Designing a nanobody against an archaeal ACT domain

A tyrosine stands out from a loop on this target, offering a binder both a broad aromatic ring and a stretch of backbone for hydrogen bonding. The target is an ACT domain-containing protein from a Candidatus Bathyarchaeota archaeon, and the binder is a nanobody. All structures and binding effects described here are computed, not measured.

Target sequence: MCGEYMLSIDGIGSIDTVIKSLLVIRRSRLKFRSVEATTNGYGVKIKIRINGLDDEASWIARKIESIASIASVQLLKGDC

Starting nanobody: EVQLVESGGGLVQAGGSLRLSCVASGILPPDSILAWYRQPPGNERDWVATIFEDRAKSADSVKGRFTVSRDNAKNTLYLQMNSLEPEDTATYYCWDQYNNIWGQGTLVTVSS

Backbone model:
Amino acid sequence: MCGEYMLSIDGIGSIDTVIKSLLVIRRSRLKFRSVEATTNGYGVKIKIRINGLDDEASWIARKIESIASIASVQLLKGDC
Amino acid sequence: EVQLVESGGGLVQAGGSLRLSCVASGILPPDSILAWYRQPPGNERDWVATIFEDRAKSADSVKGRFTVSRDNAKNTLYLQMNSLEPEDTATYYCWDQYNNIWGQGTLVTVSS
């Protein structure tokens, strides 16, 4: 699946961290596919599936990583 | 199982400094997310600072005053607290996201 990426995000907090991550994607040219998130109230794990260009996916991953409540972002490329 | 032990808390005058330590009993992965939280008396546990690899981030309320760091050789997480205010009075906890474990906490009291 060319142009498919998954963002694997680890952060602190709960729903506000998820919302902030999705707002970055909403303001991008990437096509949103799905989001999965789990939280225990202190930490949150988020997986977002998107389609788009390599350069924009990489730039968006770095932009999400700059959010204070986000500790790490890993960008995983789908099959091509 | 990894256990976390905080130390360095105590009574300090406003404007003073303290350095908290959190020592892990086991090896923490280098890519583990480590954090400091604090619980003021009668309040919920609030995020203070997080470190992942070399990237440190902190809450707005402590930005510029508190610095989180870690020493992987000593399996230790630090919180350097400067310009302390009475509002910083709390029990401070370290948290390891990878194992989802907390320390028992260390009390910091800042007197005016």

Residues are numbered sequentially along each chain, without an antibody numbering scheme. That tyrosine is the target's Tyr42, and the nanobody surrounds it with framework residues Tyr37, Arg45 and Trp102, plus Trp95 from CDR3. The site continues across strands bearing Asp10, Ile12, Lys45 and Ala71, to a helix carrying Glu65 and the loop that follows it. Every mutation is in the nanobody, and each mutant is compared with the reference, the best design up to that point.

Mutant 1. Thr50Asp + Gln97Asn alters CDR2 and CDR3 together. Thr50 only grazes the target's Ile12 and Ala71, and Gln97 lightly brushes its Asp10 and Lys45. The pair is predicted to be severely damaging, and no reliable bound structure emerges. A carboxylate beside hydrophobic side chains is a plausible cause, since it would give up water without gaining a partner, but the two mutations cannot be separated.

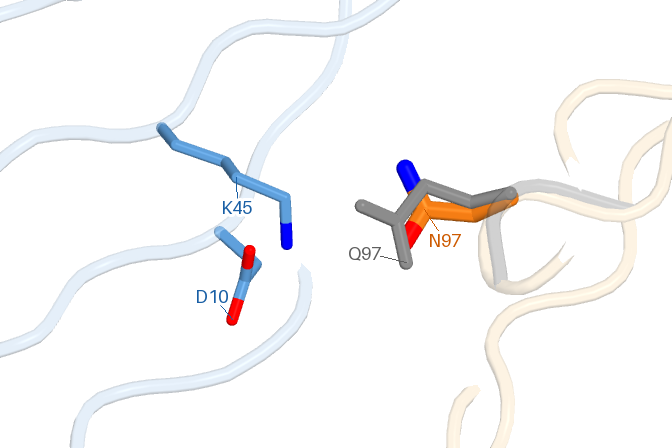
Gln97Asn laid onto the reference pose near Asp10 and Lys45, with the old side chain gray, the new one orange and target residues blue. Each close-up shows one of several predicted models, with close polar atoms joined by dashes; a bond that most other predictions lack is treated as absent in the text.

Mutant 2. In Ile33Pro + Arg55Gly, the CDR1 isoleucine being replaced rests on the target's Asp10 and Ala71, while the CDR2 arginine forms a salt bridge with its Glu65. The modelled interaction gets much weaker, with no trustworthy placement for the nanobody. Proline restricts the backbone and glycine loosens it, so altered loop shapes could matter as much as the missing side chains.

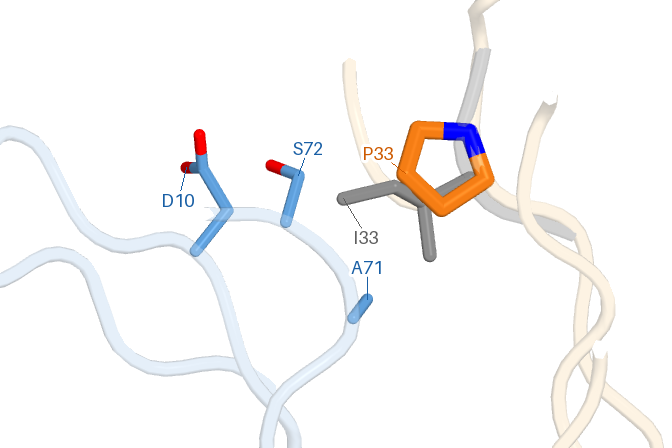
Ile33Pro overlaid on the reference pose, with the target's Asp10, Ala71 and Ser72.

Mutant 3. Ile33His changes just the residue lying against the target's Asp10 and Ala71. This is predicted to be highly damaging, and the complex can no longer be modelled with confidence. A flat, polar ring is probably a poor substitute for a branched hydrocarbon on this part of the strands.

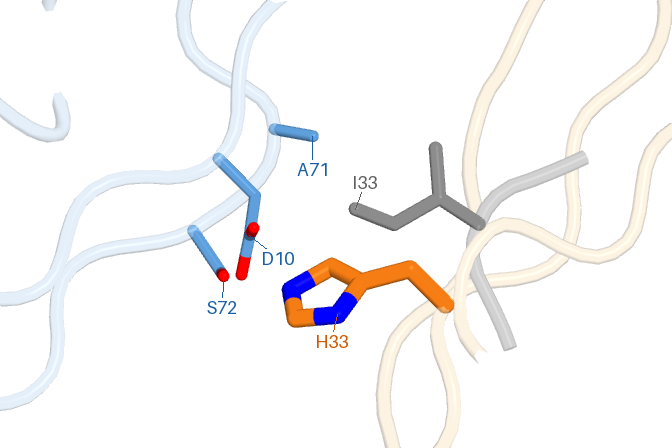
Ile33His beside the target's Asp10, Ala71 and Ser72.

Mutant 4. Ile33Lys + Arg55Asp puts a positive charge where isoleucine meets the target's Asp10 and Ala71, and reverses the charge that pairs with its Glu65. The result is a far weaker modelled interaction and an uncertain pose. Lysine might seem a natural partner for Asp10, but any such benefit fails to rescue this pair, perhaps because hydrophobic packing is lost.

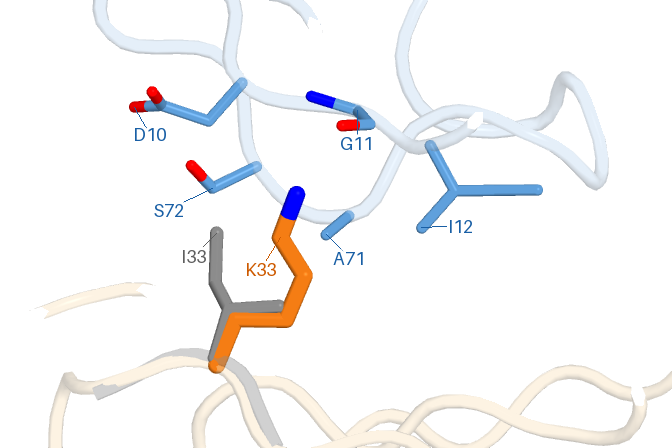
Ile33Lys placed on the reference pose among the target's Asp10, Gly11, Ile12, Ala71 and Ser72.

Mutant 5. Next comes Lys57Val + Asn100Leu. Lys57, in CDR2, hydrogen bonds to the target's backbone at Glu65, Ile67 and Ile70 and leans on Ala68, while Asn100, in CDR3, hydrogen bonds to the target's Asn40. Together the mutations are predicted to be very damaging, leaving no dependable pose. Neither new side chain can form hydrogen bonds, so either loss could be responsible.

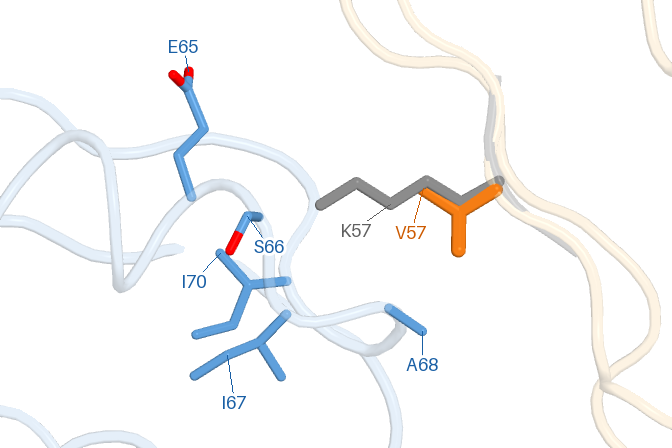
Lys57Val laid onto the reference pose near the target's Glu65, Ile67, Ala68 and Ile70.

Mutant 6. Arg55Thr + Lys57Phe replaces both the partner of the target's Glu65 side chain and the lysine that holds the nearby backbone. The modelled interaction weakens sharply, and the binding arrangement is unresolved. Backbone carbonyls at the end of a helix welcome a positively charged hydrogen-bond donor, which phenylalanine cannot supply, though the threonine may contribute too.

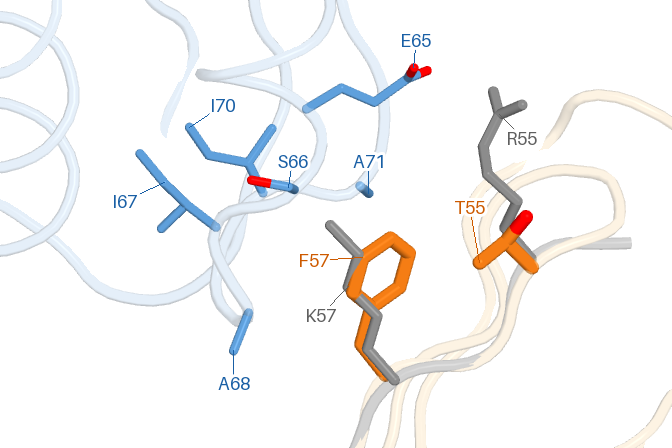
Lys57Phe and Arg55Thr overlaid on the reference pose, with the target's Glu65, Ile67, Ala68, Ile70 and Ala71.

Mutant 7. Gln97Lys adds a charge to the CDR3 residue that just reaches the target's Asp10 and Lys45. Even alone, it is predicted to be strongly damaging, and no convincing complex forms. Repulsion from Lys45 may outweigh attraction to Asp10, although the faint original contacts do little to explain so large an effect.

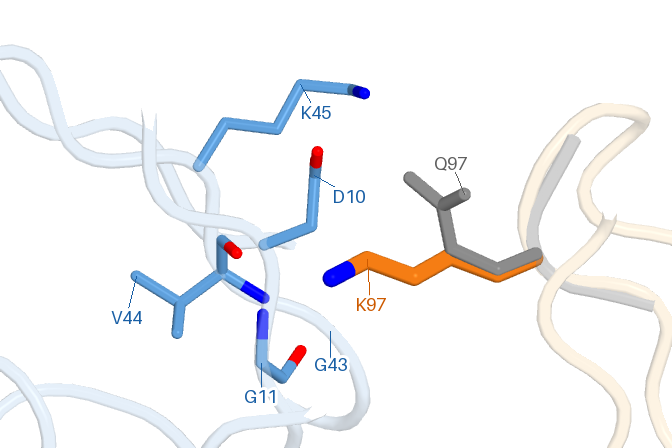
Gln97Lys placed on the reference pose near the target's Asp10, Gly43, Val44 and Lys45.

Mutant 8. Ile33Val + Asn100Arg trims the side chain on the target's Asp10 and Ala71 and enlarges the one bonded to its Asn40. The modelled interaction becomes much weaker, without a credible pose. Valine is a conservative replacement, so it is tempting to blame the long, charged arginine, but neither is tested alone.

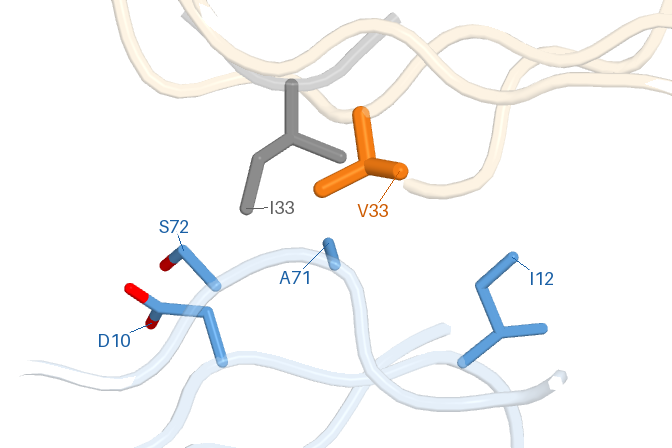
Ile33Val with the target's Asp10, Ile12, Ala71 and Ser72.

Mutant 9. Ile33Trp + Lys57Asp brings a bulky ring to the contact with the target's Asp10 and Ala71, and an acid in place of the lysine bonded to its Glu65, Ile67 and Ile70 backbone. The combination is predicted to be damaging, again with no reliable structure. Tryptophan may crowd the strands, and aspartate would be expected to repel carbonyl oxygens.

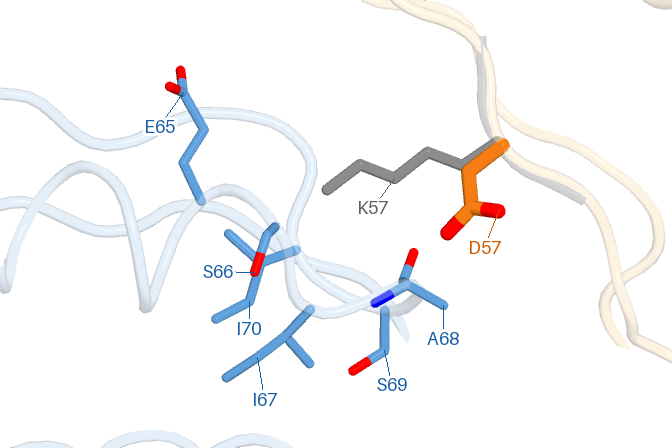
Lys57Asp laid onto the reference pose beside the target's Glu65 to Ile70.

Mutant 10. Lys57Tyr tests, on its own, the residue that bonds to the target's backbone around Ile67 and rests on Ala68. The modelled interaction gets far weaker, and the nanobody has no well-defined position. Tyrosine can donate a hydrogen bond, but a neutral hydroxyl on a rigid ring probably cannot serve a cluster of carbonyls as lysine's ammonium group does.

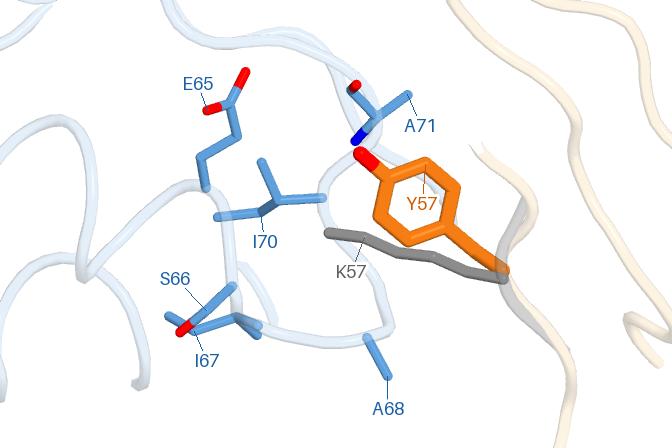
Lys57Tyr overlaid on the reference pose, with the target's Glu65, Ile67, Ala68 and Ile70.

Mutant 11. Tyr98Arg changes a CDR3 residue that has no consistent contact with the target. The mutation is predicted to be advantageous, and this mutant becomes the reference. The arginine makes no lasting contact either, so the contacts do not explain the gain. An effect on loop shape or longer-range electrostatics is possible.

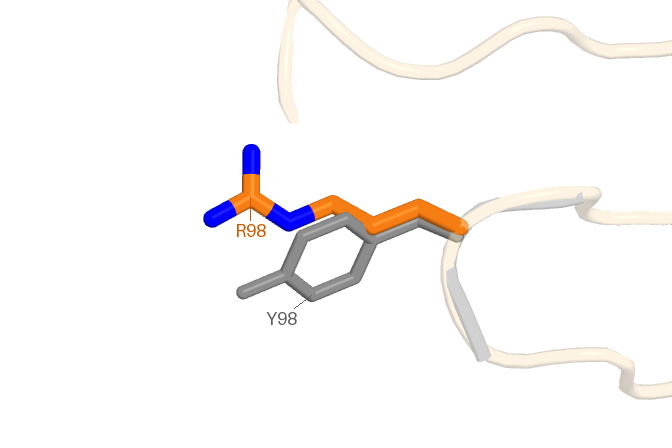
Tyr98Arg, with no target residue close enough to be drawn.

Mutant 12. With Arg98 in place, Arg55Gln + Lys57Asn substitutes neutral amides for the arginine that lies against and pairs with the target's Glu65, and for the backbone-binding lysine. The prediction is that this is heavily damaging, and no pose can be trusted. Amides can still donate hydrogen bonds, but asparagine likely lacks the reach and charge needed at position 57. The glutamine's share is unknown.

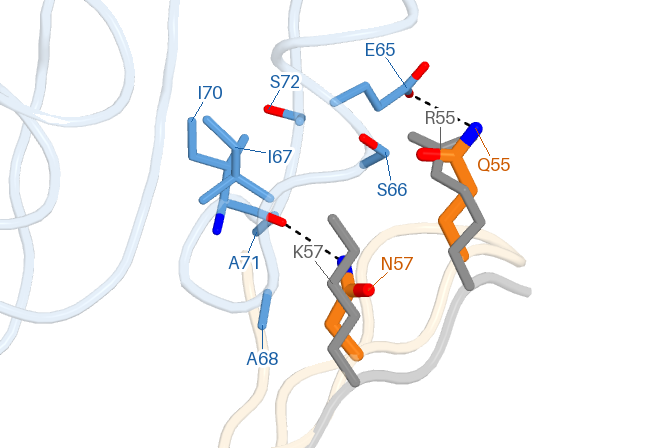
Lys57Asn and Arg55Gln near the target's Glu65, Ile67, Ala68, Ile70 and Ala71.

Mutant 13. Thr50Met + Arg55Glu lengthens a side chain that in the reference sits on the target's Ile12, and turns the salt-bridge partner of its Glu65 into an acid. The modelled interaction gets stronger, and both mutations are carried forward. Met50 spreads across the target's Ile12, Ser69, Ile70 and Ala71, while Glu55 has no stable contact. Nearby, the nanobody's Ile33 trades Asp10 for Gly11 and Ile12, and its Trp47 picks up Ser69. Filling a largely hydrophobic patch is the likeliest source of the gain, though methionine is not tested alone. The salt bridge is evidently dispensable here, which suggests that the earlier pairs involving Arg55 may have suffered mainly from their other mutation.

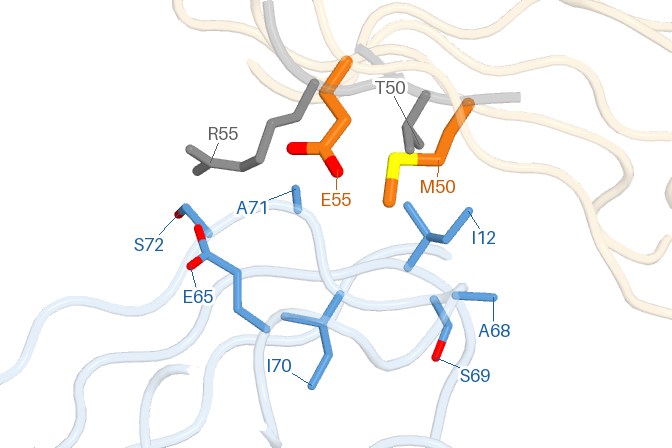
Thr50Met and Arg55Glu with the target's Ile12, Glu65, Ser69, Ile70 and Ala71.

Mutant 14. Glu55Arg + Gln97Tyr restores the original arginine and puts an aromatic ring in CDR3. Neither outgoing residue touches the target consistently in the reference. This pair is predicted to be advantageous and gives a new reference. Arg55 regains its salt bridge with the target's Glu65 and hydrogen bonds to the backbone of Ala71. Tyr97 lies over the target's Asp10, Gly43 and Val44, hydrogen bonding to Asp10 and to the Val44 backbone. The nanobody's Arg98 now forms a salt bridge with Asp10, though it also approaches the like-charged Lys45. Its Ile33 shifts back from Gly11 and Ile12 to Asp10, and its Trp47 loses touch with Ala68. A neutral ring with a polar tip seems to suit a flat surface flanked by opposite charges, but credit cannot be divided between the two mutations.

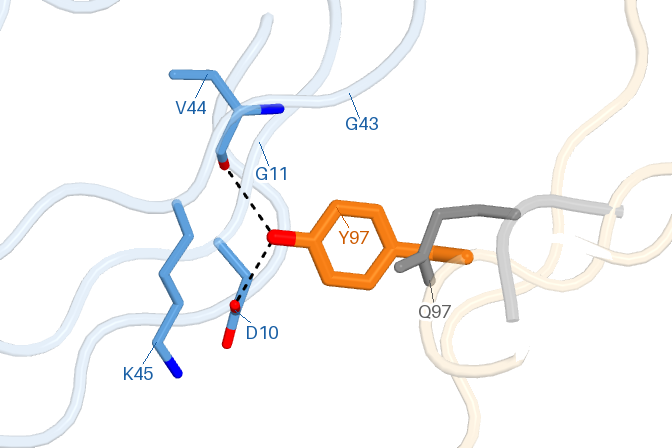
Gln97Tyr against the target's Asp10, Gly11, Gly43, Val44 and Lys45.

Mutant 15. Phe52Tyr adds a hydroxyl to the CDR2 ring that covers the target's Ala71 and Ser72. It is predicted to be tolerated, with essentially no change, so the reference stands. Tyrosine covers the same residues and gains no hydrogen bond, suggesting that the ring does the work. The nanobody's Arg98 is no longer close to the target's Lys45, to no evident benefit.

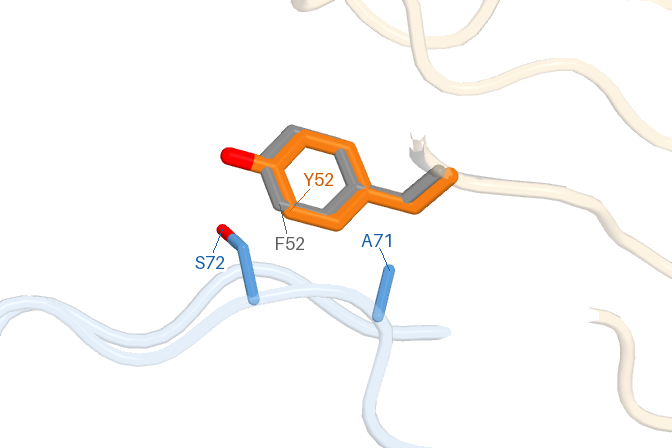
Phe52Tyr beside the target's Ala71 and Ser72.

Mutant 16. Phe52Tyr + Ser58Tyr combines that same swap over the target's Ala71 and Ser72 with a change at a CDR2 serine that makes no regular contact. The modelled interaction stays about as strong, and neither mutation is kept. Tyr52 packs as before, and Arg98 again sits clear of the target's Lys45. Tyr58 merely skims the target's Ala68, probably burying too little surface to matter.

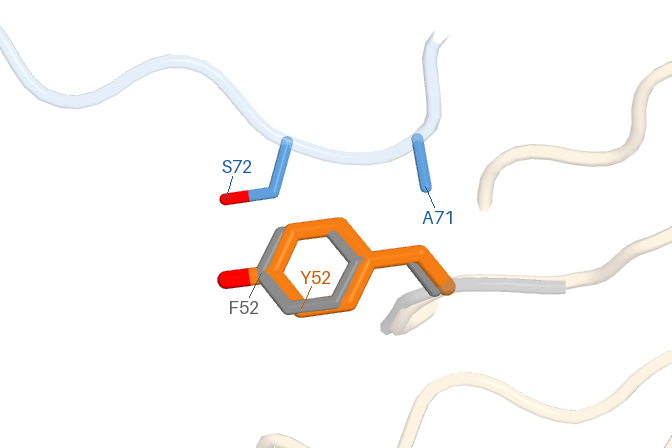
Phe52Tyr in the double mutant, with the target's Ala71 and Ser72.

Mutant 17. Lys57Tyr returns, now alongside Met50, Tyr97 and Arg98. Here too the lysine bonds to the target's backbone at Glu65, Ile67 and Ile70 and touches Ala68. The mutation is predicted to be severely damaging, and the reference is unchanged. This time a pose is available: tyrosine keeps the Ala68 contact but loses the backbone hydrogen bonds. That supports the idea that those bonds are what make lysine valuable.

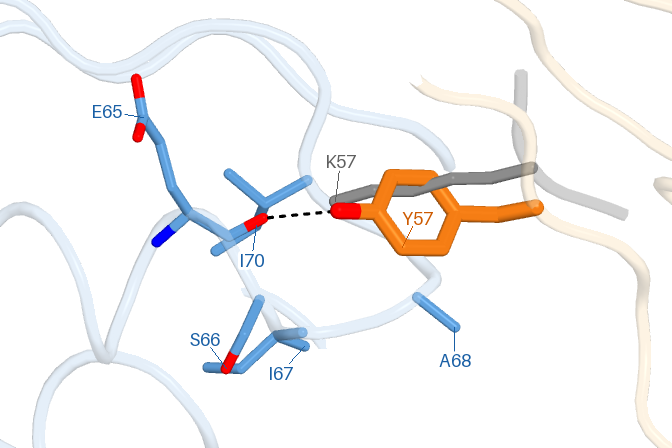
Lys57Tyr near the target's Glu65, Ser66, Ile67, Ala68 and Ile70.

The best design overall is mutant 14, which differs from the start by Thr50Met + Gln97Tyr + Tyr98Arg. Its modelled interaction is far stronger than that of the starting nanobody, and its interface is predicted with confidence.

Final nanobody: EVQLVESGGGLVQAGGSLRLSCVASGILPPDSILAWYRQPPGNERDWVAMIFEDRAKSADSVKGRFTVSRDNAKNTLYLQMNSLEPEDTATYYCWDYRNNIWGQGTLVTVSS

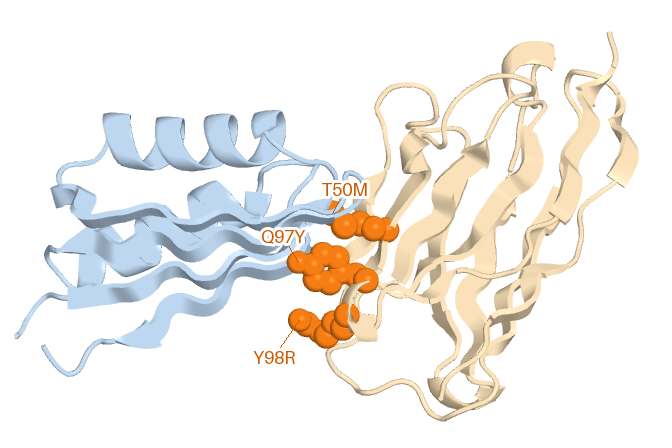
The whole final complex, with the target pale blue, the nanobody pale orange and the side chains that differ from the start as orange spheres.

So what does this target want? The predictions favor, most clearly, a lysine at nanobody position 57 to meet the target's backbone at Glu65, Ile67 and Ile70. They also favor keeping isoleucine at 33 against Asp10 and Ala71, and placing a flexible hydrophobic side chain such as methionine at 50, over Ile12 and Ile70. Around the target's Asp10, the preferred arrangement is tyrosine at 97 with arginine at 98. Arginine at 55 complements Glu65 but is not essential, and either phenylalanine or tyrosine serves at 52.

The nanobody's Tyr37, Arg45, Trp95 and Trp102 around the target's Tyr42, and its Trp47 on Ile12, remain part of the interface but are never mutated, so their importance is untested. Asn100, the partner of the target's Asn40, is changed only in pairs and is safest left alone. The predictions argue against replacing Lys57, against histidine at 33 or lysine at 97, and, more tentatively, against an acid at 50.